# Editing a minibinder against a Lin0512 family protein

The target was a Lin0512 family protein: MTVIFIELGMGVDLHGQDATVAAKRACRDAIQENSMPGLRSILPGNTLDNMKVRVKLGVPVPAEQVDIEEVKKSFPYGQVEVEIVPGGLICSSGVVLPDKGDKNDEVIIVNAAVEVGY

The starting design was a 64-residue minibinder: MFRVTIYDRRGRVLFSAEAPSRDEAIDVLLRAAAELAVRRLYSRVRIEDLDNGREFPVHARYRN

The two are predicted to dock like this:
Amino acid sequence: MTVIFIELGMGVDLHGQDATVAAKRACRDAIQENSMPGLRSILPGNTLDNMKVRVKLGVPVPAEQVDIEEVKKSFPYGQVEVEIVPGGLICSSGVVLPDKGDKNDEVIIVNAAVEVGY
Amino acid sequence: MFRVTIYDRRGRVLFSAEAPSRDEAIDVLLRAAAELAVRRLYSRVRIEDLDNGREFPVHARYRN
Repeated sequence: MTVIFIELGMGVDLHGQDATVAAKRACRDAIQENSMPGLRSILPGNTLDNMKVRVKLGVPVPAEQVDIEEVKKSFPYGQVEVEIVPGGLICSSGVVLPDKGDKNDEVIIVNAAVEVGY
Repeated sequence: MFRVTIYDRRGRVLFSAEAPSRDEAIDVLLRAAAELAVRRLYSRVRIEDLDNGREFPVHARYRN
């Protein structure tokens, strides 16, 4: 893979202890639409077909709690690969809202490094 | 050999580490950056290839 640039993002799941939600938000934060202007013109063949996206997620809970296929849906184009490594953060909100799905007061924070290239 | 460096809004180094590969540099970054990002302490991240002097463009996106 030839890396053109790296995008950093962070995602938070305040309630429900859902690492997949936090991961999706981290990916969306990293790849906001304005990061893609002109990308097609610098790719081989002026097309997104050959674009590779390698996502590394720092996750503070066991990796199996993250639905990788659901996370890949955050990327509208490209050949997407997702890897999960130790990272992110768990902190306490001090608030438990069972109506929002909370099992405890933990806030799950995932950070992402998105390598874009070909 | 790669170097990852995290800077605050004033350009001071908050964190720096060396790693033998880009993948390992990113691993170290993901472990170091989460609390700094939550607390909004850093403004810039730099990843350098020390063997050839290449610096990768790294974008920290607007979050607010």

Every structure and outcome that follows was predicted by computation, and none was checked in the laboratory.

## F56I and A60N

The first candidate paired F56I with A60N, and the predicted change in binding was an increase over the starting design. On the binder's fourth strand, F56 had rested against target V3, whereas isoleucine lay against target I6. In the loop that followed, A60 had only grazed target L8, and the longer asparagine settled onto it. The binder's helix adjusted too: R22 met target V3 and I26 met target I6, while L30 left target G58.

A branched side chain may have suited this nonpolar target strand, and the extra reach at position 60 may have filled a gap, but neither edit could be credited separately. Both were carried forward as the running best.

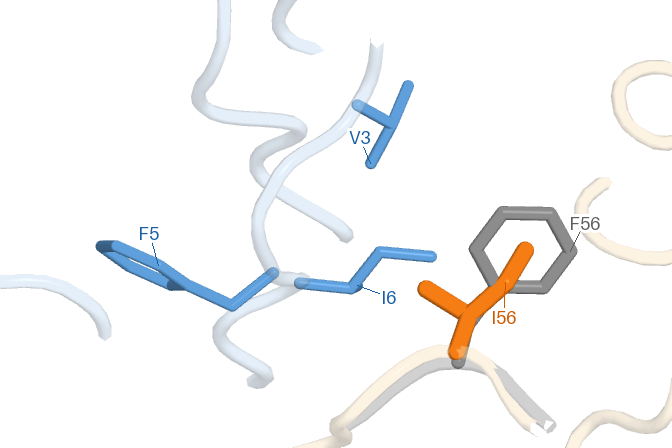
F56I, with the old side chain in gray, the new one in orange, and target V3, F5 and I6 in blue. Each close-up shows one of several predicted models, with close polar atoms joined by dashes; the description keeps to bonds found in a majority of the models.

## A33L

When A33L went into the binder, predicted affinity for the target rose. This helix position had been in marginal contact with target N111, and leucine also reached target L8, though both contacts were light. Nearby, a backbone hydrogen bond between binder L30 and target N111 disappeared. Leucine plausibly filled spare room beside L8, burying enough nonpolar surface to outweigh that loss. A33L joined the running best.

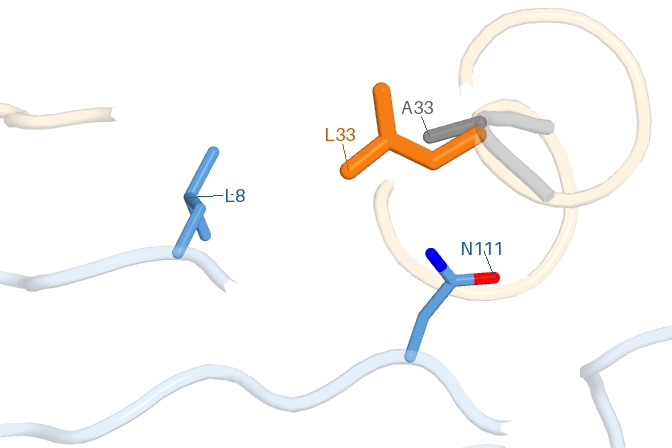
A33L beside target L8 and N111.

## H59R

With H59R, the binder was predicted to bind about as tightly as the running best. Histidine, in the loop after the fourth strand, had leaned on target F5 and E7. Arginine moved to target S35 instead, and binder D23 lost its salt bridge to target R54. The backbone hydrogen bonds from position 59 to target I6 and L8 survived, which suggested that the main chain mattered more here than the side chain. The edit was not kept.

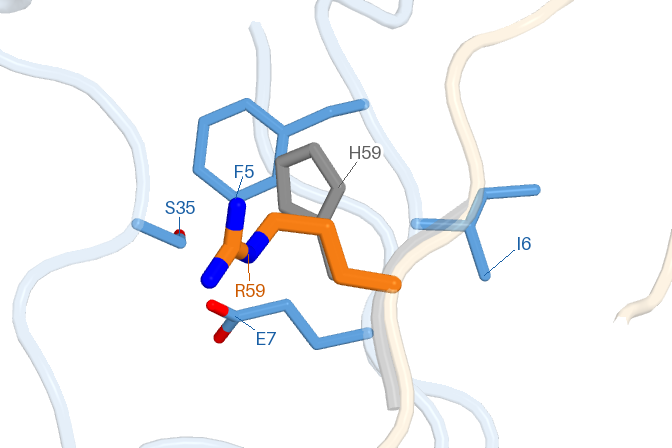
H59R with target F5, I6, E7 and S35.

## R22K

Relative to the running best, R22K was predicted to be neutral for binding. At this helix position, lysine did what arginine had done: it touched target V3, formed a salt bridge with target E115 and sat near the like charge of target R54. Keeping a long, positive side chain was apparently enough, even though binder D23 lost its salt bridge to target K56 and binder R61 no longer rested on target D29. Arginine stayed.

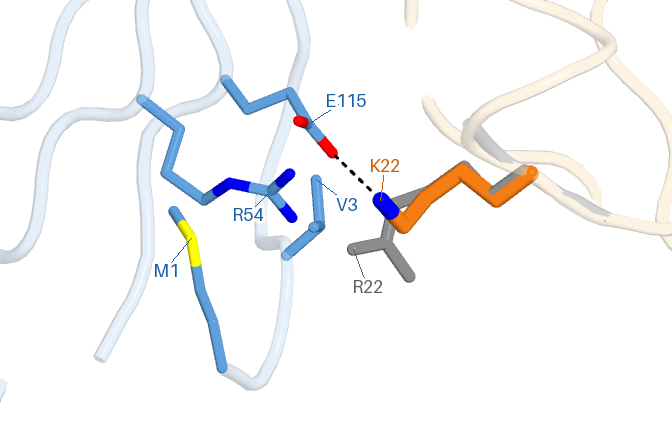
R22K among target M1, V3, R54 and E115.

## A19R

For A19R, the computed verdict was no appreciable effect on binding. Position 19 lay on the binder's second strand, and neither alanine nor arginine made a lasting contact with the target, so the new charge presumably had no partner there. Binder P57 slipped off target F5 at no evident cost. The running best was unchanged.

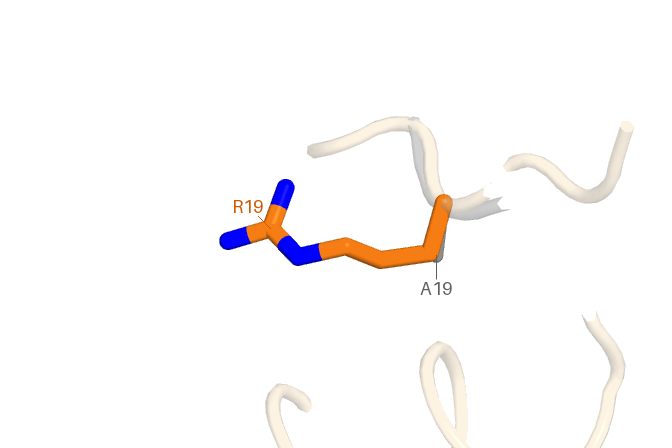
A19R, with no target residue near enough to draw.

## P57T and N60G

Taken together, P57T and N60G gave a candidate expected to bind less tightly than the running best. Both sat in the binder's final loop. Threonine preserved proline's contact with target F5 and its backbone hydrogen bond to target I6. Glycine, having no side chain, only skimmed target L8, where asparagine had been well seated.

That weaker contact was one possible cause. Flexibility was another, since removing proline and adding glycine both tend to make a loop costlier to hold in place. The two edits could not be disentangled, and both were dropped.

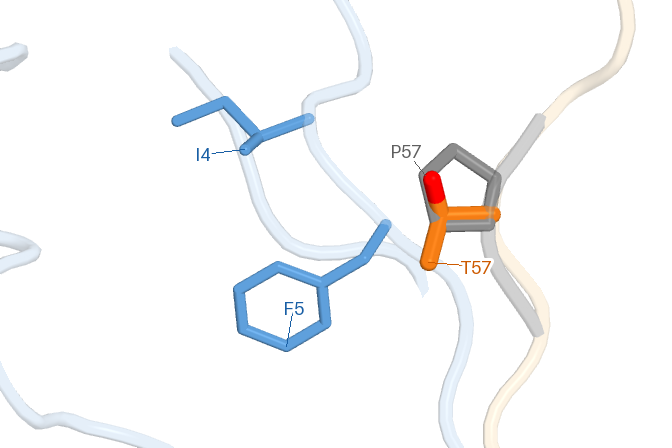
P57T next to target I4 and F5.

## R31L and H59M

For R31L with H59M, the predicted change in binding was essentially none. On the helix, leucine turned arginine's glancing contact with target P86 into a closer fit. In the loop, methionine kept histidine's contact with target F5 and the backbone bonds to target I6 and L8, but let go of target E7. A gain may have offset a loss, or neither edit may have mattered much. Neither was retained.

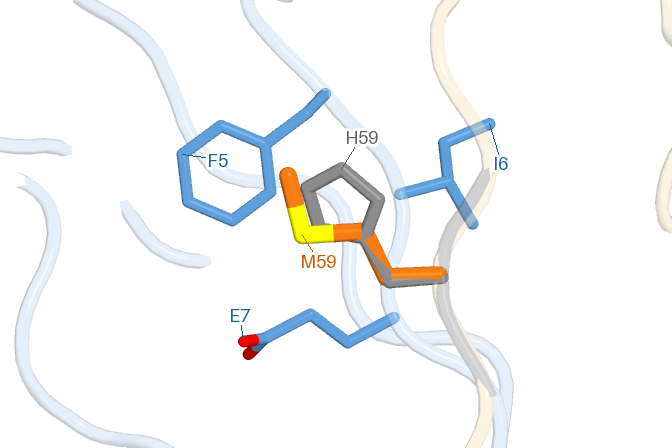
H59M with target F5, I6 and E7.

## A37F

When A37F was put into the helix, predicted affinity fell sharply. Alanine had sat just within reach of target M10 and N111. Phenylalanine pressed against M10, and binder L30 regained its backbone hydrogen bond to target N111, but binder V38 came away from target I109.

Why would a new hydrophobic contact go with such a loss? One reading was that the ring was too large for the space and shifted this end of the helix. The running best kept alanine.

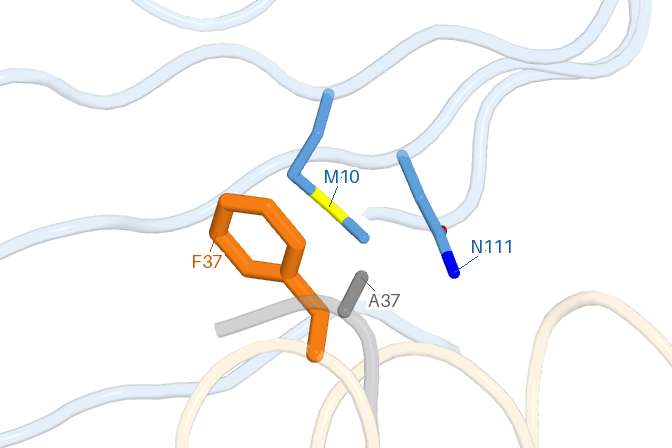
A37F beside target M10 and N111.

## D23Q and P57F

With D23Q and P57F, the binder was predicted to bind far more loosely than the running best. On the helix, D23 had formed salt bridges with target R54 and K56, while lying near the like charge of target E115. Neutral glutamine exchanged these for hydrogen bonds to K56 and E115, and kept the backbone bond to K56.

In the loop, phenylalanine retained proline's contacts with target F5 and I6. Farther along, however, binder H59 lost its contact with target F5 and its backbone bond to target L8, and binder N60 also left L8. Lost charge pairing and a loop peeling away were both plausible explanations, and neither edit could be singled out. The pair was discarded.

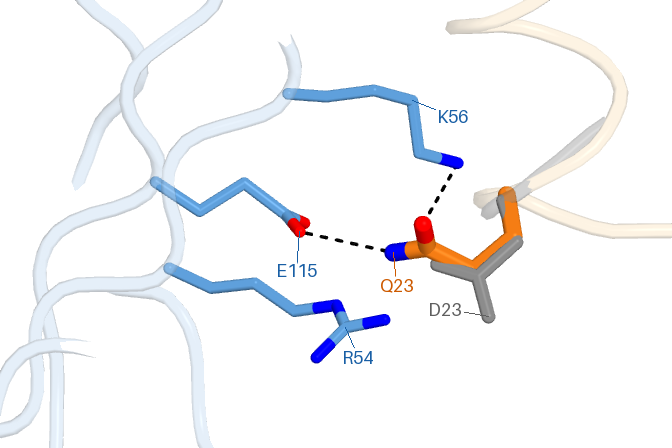
D23Q with target R54, K56 and E115.

## F2W

Relative to the running best, F2W was predicted to be beneficial for binding. Yet this position, on the binder's first strand, had no sustained contact with the target before or after. Elsewhere, binder I56 picked up target V3, and binder I26 lost target I6. The larger ring might have adjusted the binder's own fold, but the contacts did not explain the gain. F2W became part of the running best.

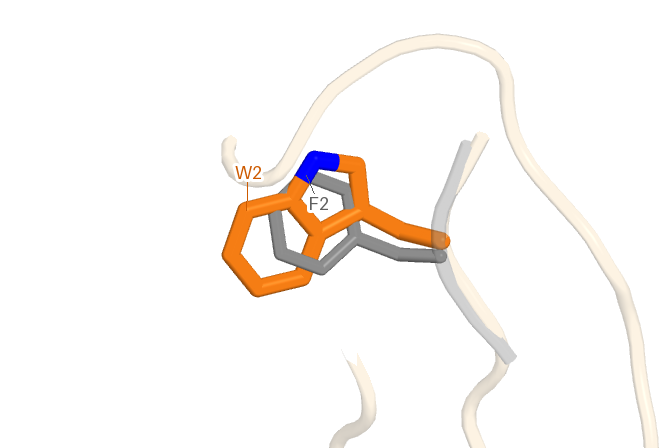
F2W, with no target residue close enough to appear.

## H59R with W2 in place

H59R came up again on the updated design, and the computed verdict was neutral for binding. Arginine stayed against target E7 but gave up histidine's hydrogen bond to it, along with the contact with target F5. It bonded to the backbone of target S35 instead. The main-chain bonds to target I6 and L8 again held, which probably made the swap tolerable. Histidine remained.

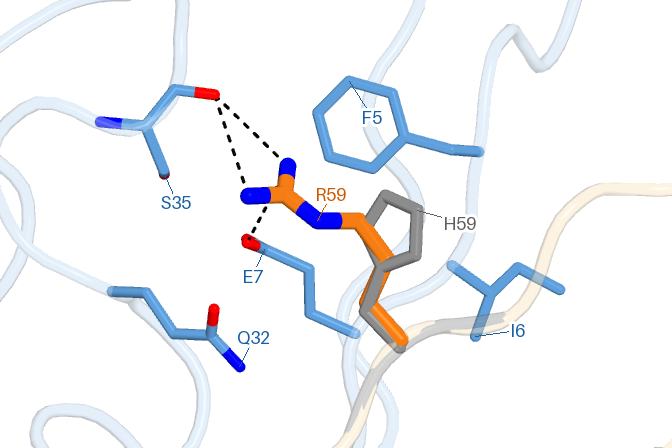
H59R among target F5, I6, E7, Q32 and S35.

## E35D

Taken alone, E35D was expected to make binding much weaker than in the running best. The edit kept the charge and shortened a helix side chain by one carbon. Glutamate had only brushed target L89, and aspartate had no stable partner on the target.

That seemed too little to explain so large a drop, but the neighbors changed as well. Binder A34, L36 and R39 gained contacts with target G87, L89 and M10, respectively, while binder V38 lost target I109, as it had with A37F. The helix may have settled into a less favorable position. The edit was rejected.

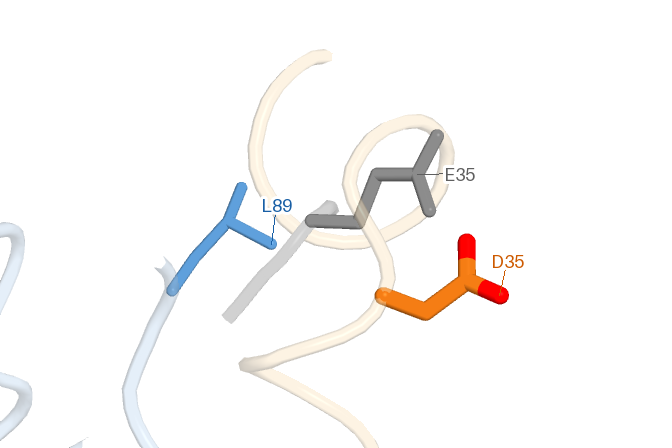
E35D near target L89.

## R46S

For R46S, the predicted change in binding was negligible. On the binder's third strand, neither the long, charged arginine nor the small, polar serine engaged the target consistently, which probably explained the indifference. The running best stayed as it was.

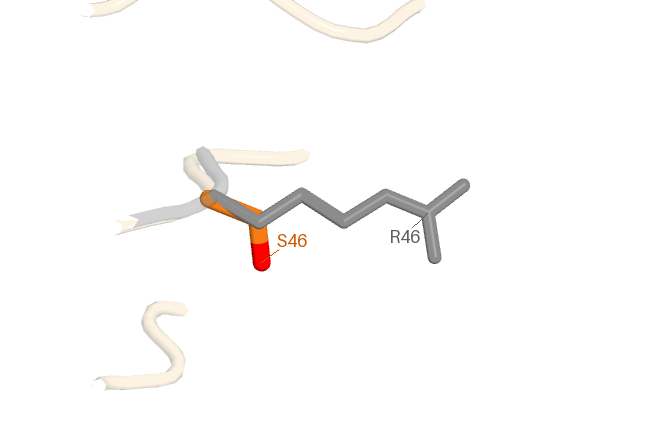
R46S, with no target residue within drawing range.

## L33N

When L33N went into the helix, predicted affinity fell steeply. Asparagine kept leucine's faint contact with target N111 but no longer reached target L8. Binder L30 lost target A113 and recovered its backbone hydrogen bond to target N111, while binder V38 met target M10.

Leucine had now outperformed both a smaller residue and a polar one of similar size, suggesting that this spot called for nonpolar bulk. The L30 hydrogen bond had accompanied both of those alternatives, so its presence was a poor guide to the outcome. Leucine stayed.

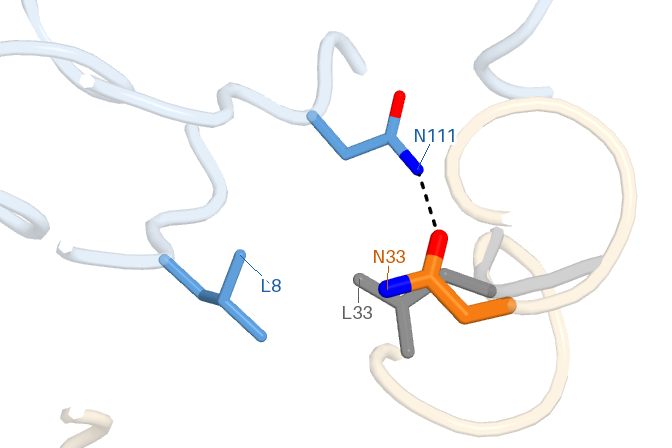
L33N beside target L8 and N111.

## H59R and N64Q

With H59R and N64Q, predicted binding was on par with the running best. This time arginine kept contact with both target F5 and E7, as well as the backbone bonds to target I6 and L8. It traded histidine's hydrogen bond to E7 for one to the backbone of target S35. At the binder's C terminus, neither asparagine nor glutamine held on to the target, and elsewhere binder R31 lost target P86. Preserved backbone pairing again seemed the likeliest explanation. Neither edit was carried forward.

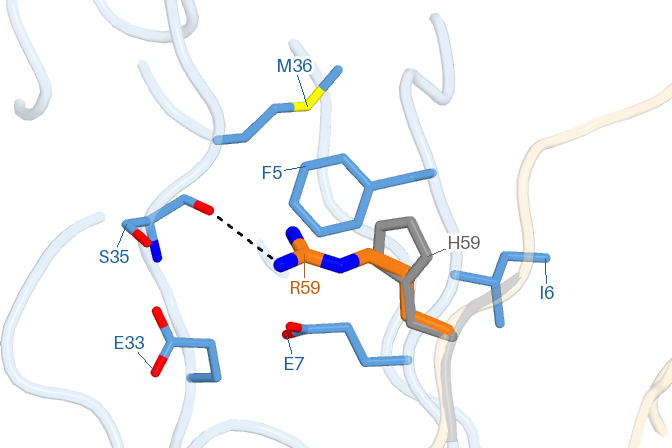
H59R with target F5, I6, E7, E33, S35 and M36.

## V45Y

Relative to the running best, V45Y was predicted to be strongly detrimental to binding. Valine, on the binder's third strand, had nestled against target L8. With tyrosine, no reliable bound arrangement emerged, so there were no new contacts to interpret. A large ring with a polar tip may have overcrowded the binder residues gathered around L8. The edit was dropped.

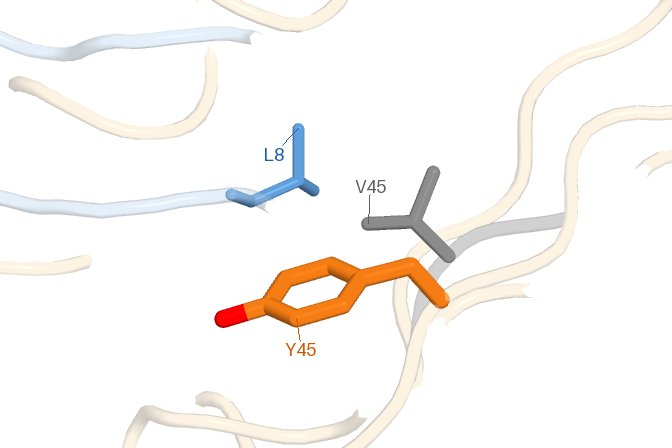
V45Y next to target L8.

## F2W, A33L, F56I and A60N together

The best design overall carried these four edits, and its predicted binding was far better than that of the starting design, with a confidently modelled interface.

Its sequence was: MWRVTIYDRRGRVLFSAEAPSRDEAIDVLLRALAELAVRRLYSRVRIEDLDNGREIPVHNRYRN

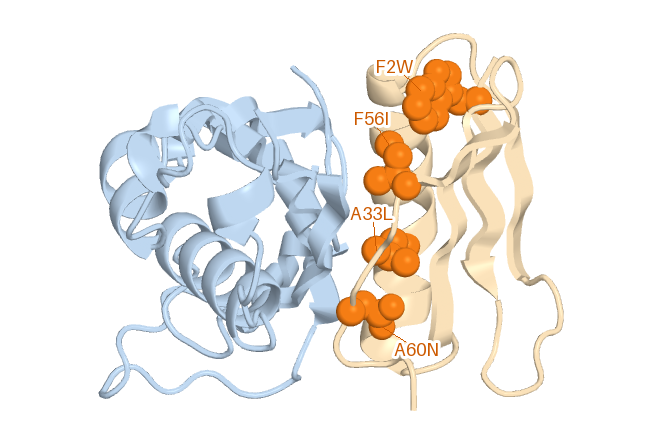
The whole final complex, with the target in pale blue, the binder in pale orange, and the side chains changed by F2W, A33L, F56I and A60N as orange spheres.

## What this target wanted from a binder

The predictions favored a snug, mostly nonpolar cover over the target's strands. Binder L29, V45, V58 and N60 gathered on target L8, with leucine preferred at nearby position 33. Binder I56 covered target V3, F5 and I6, although its benefit was seen only together with N60. Along the helix, binder L30 lay across target K56, G58, N111 and A113, small A34 met target G88, and V38 met target L89 and I109.

The favored design also paired the backbone of binder P57 and H59 with target I6 and L8, and position 59 tolerated other long side chains while that pairing held. Complementary charges completed the interface: binder D23 and D27 faced target K56, binder R61 faced target D29, and either arginine or lucine's charged counterpart in size, lysine, at binder position 22 faced target E115. Away from the interface, tryptophan was preferred at binder position 2 for unclear reasons.

The predictions disfavored aromatic bulk at binder positions 37 and 45, a polar residue at 33 and a shorter acid at 35. They also went against replacing P57 alongside either glycine at 60 or loss of the charge at 23. Overall, they favored side chains that filled the space around target L8 while leaving the helix seated and the backbone pairing intact.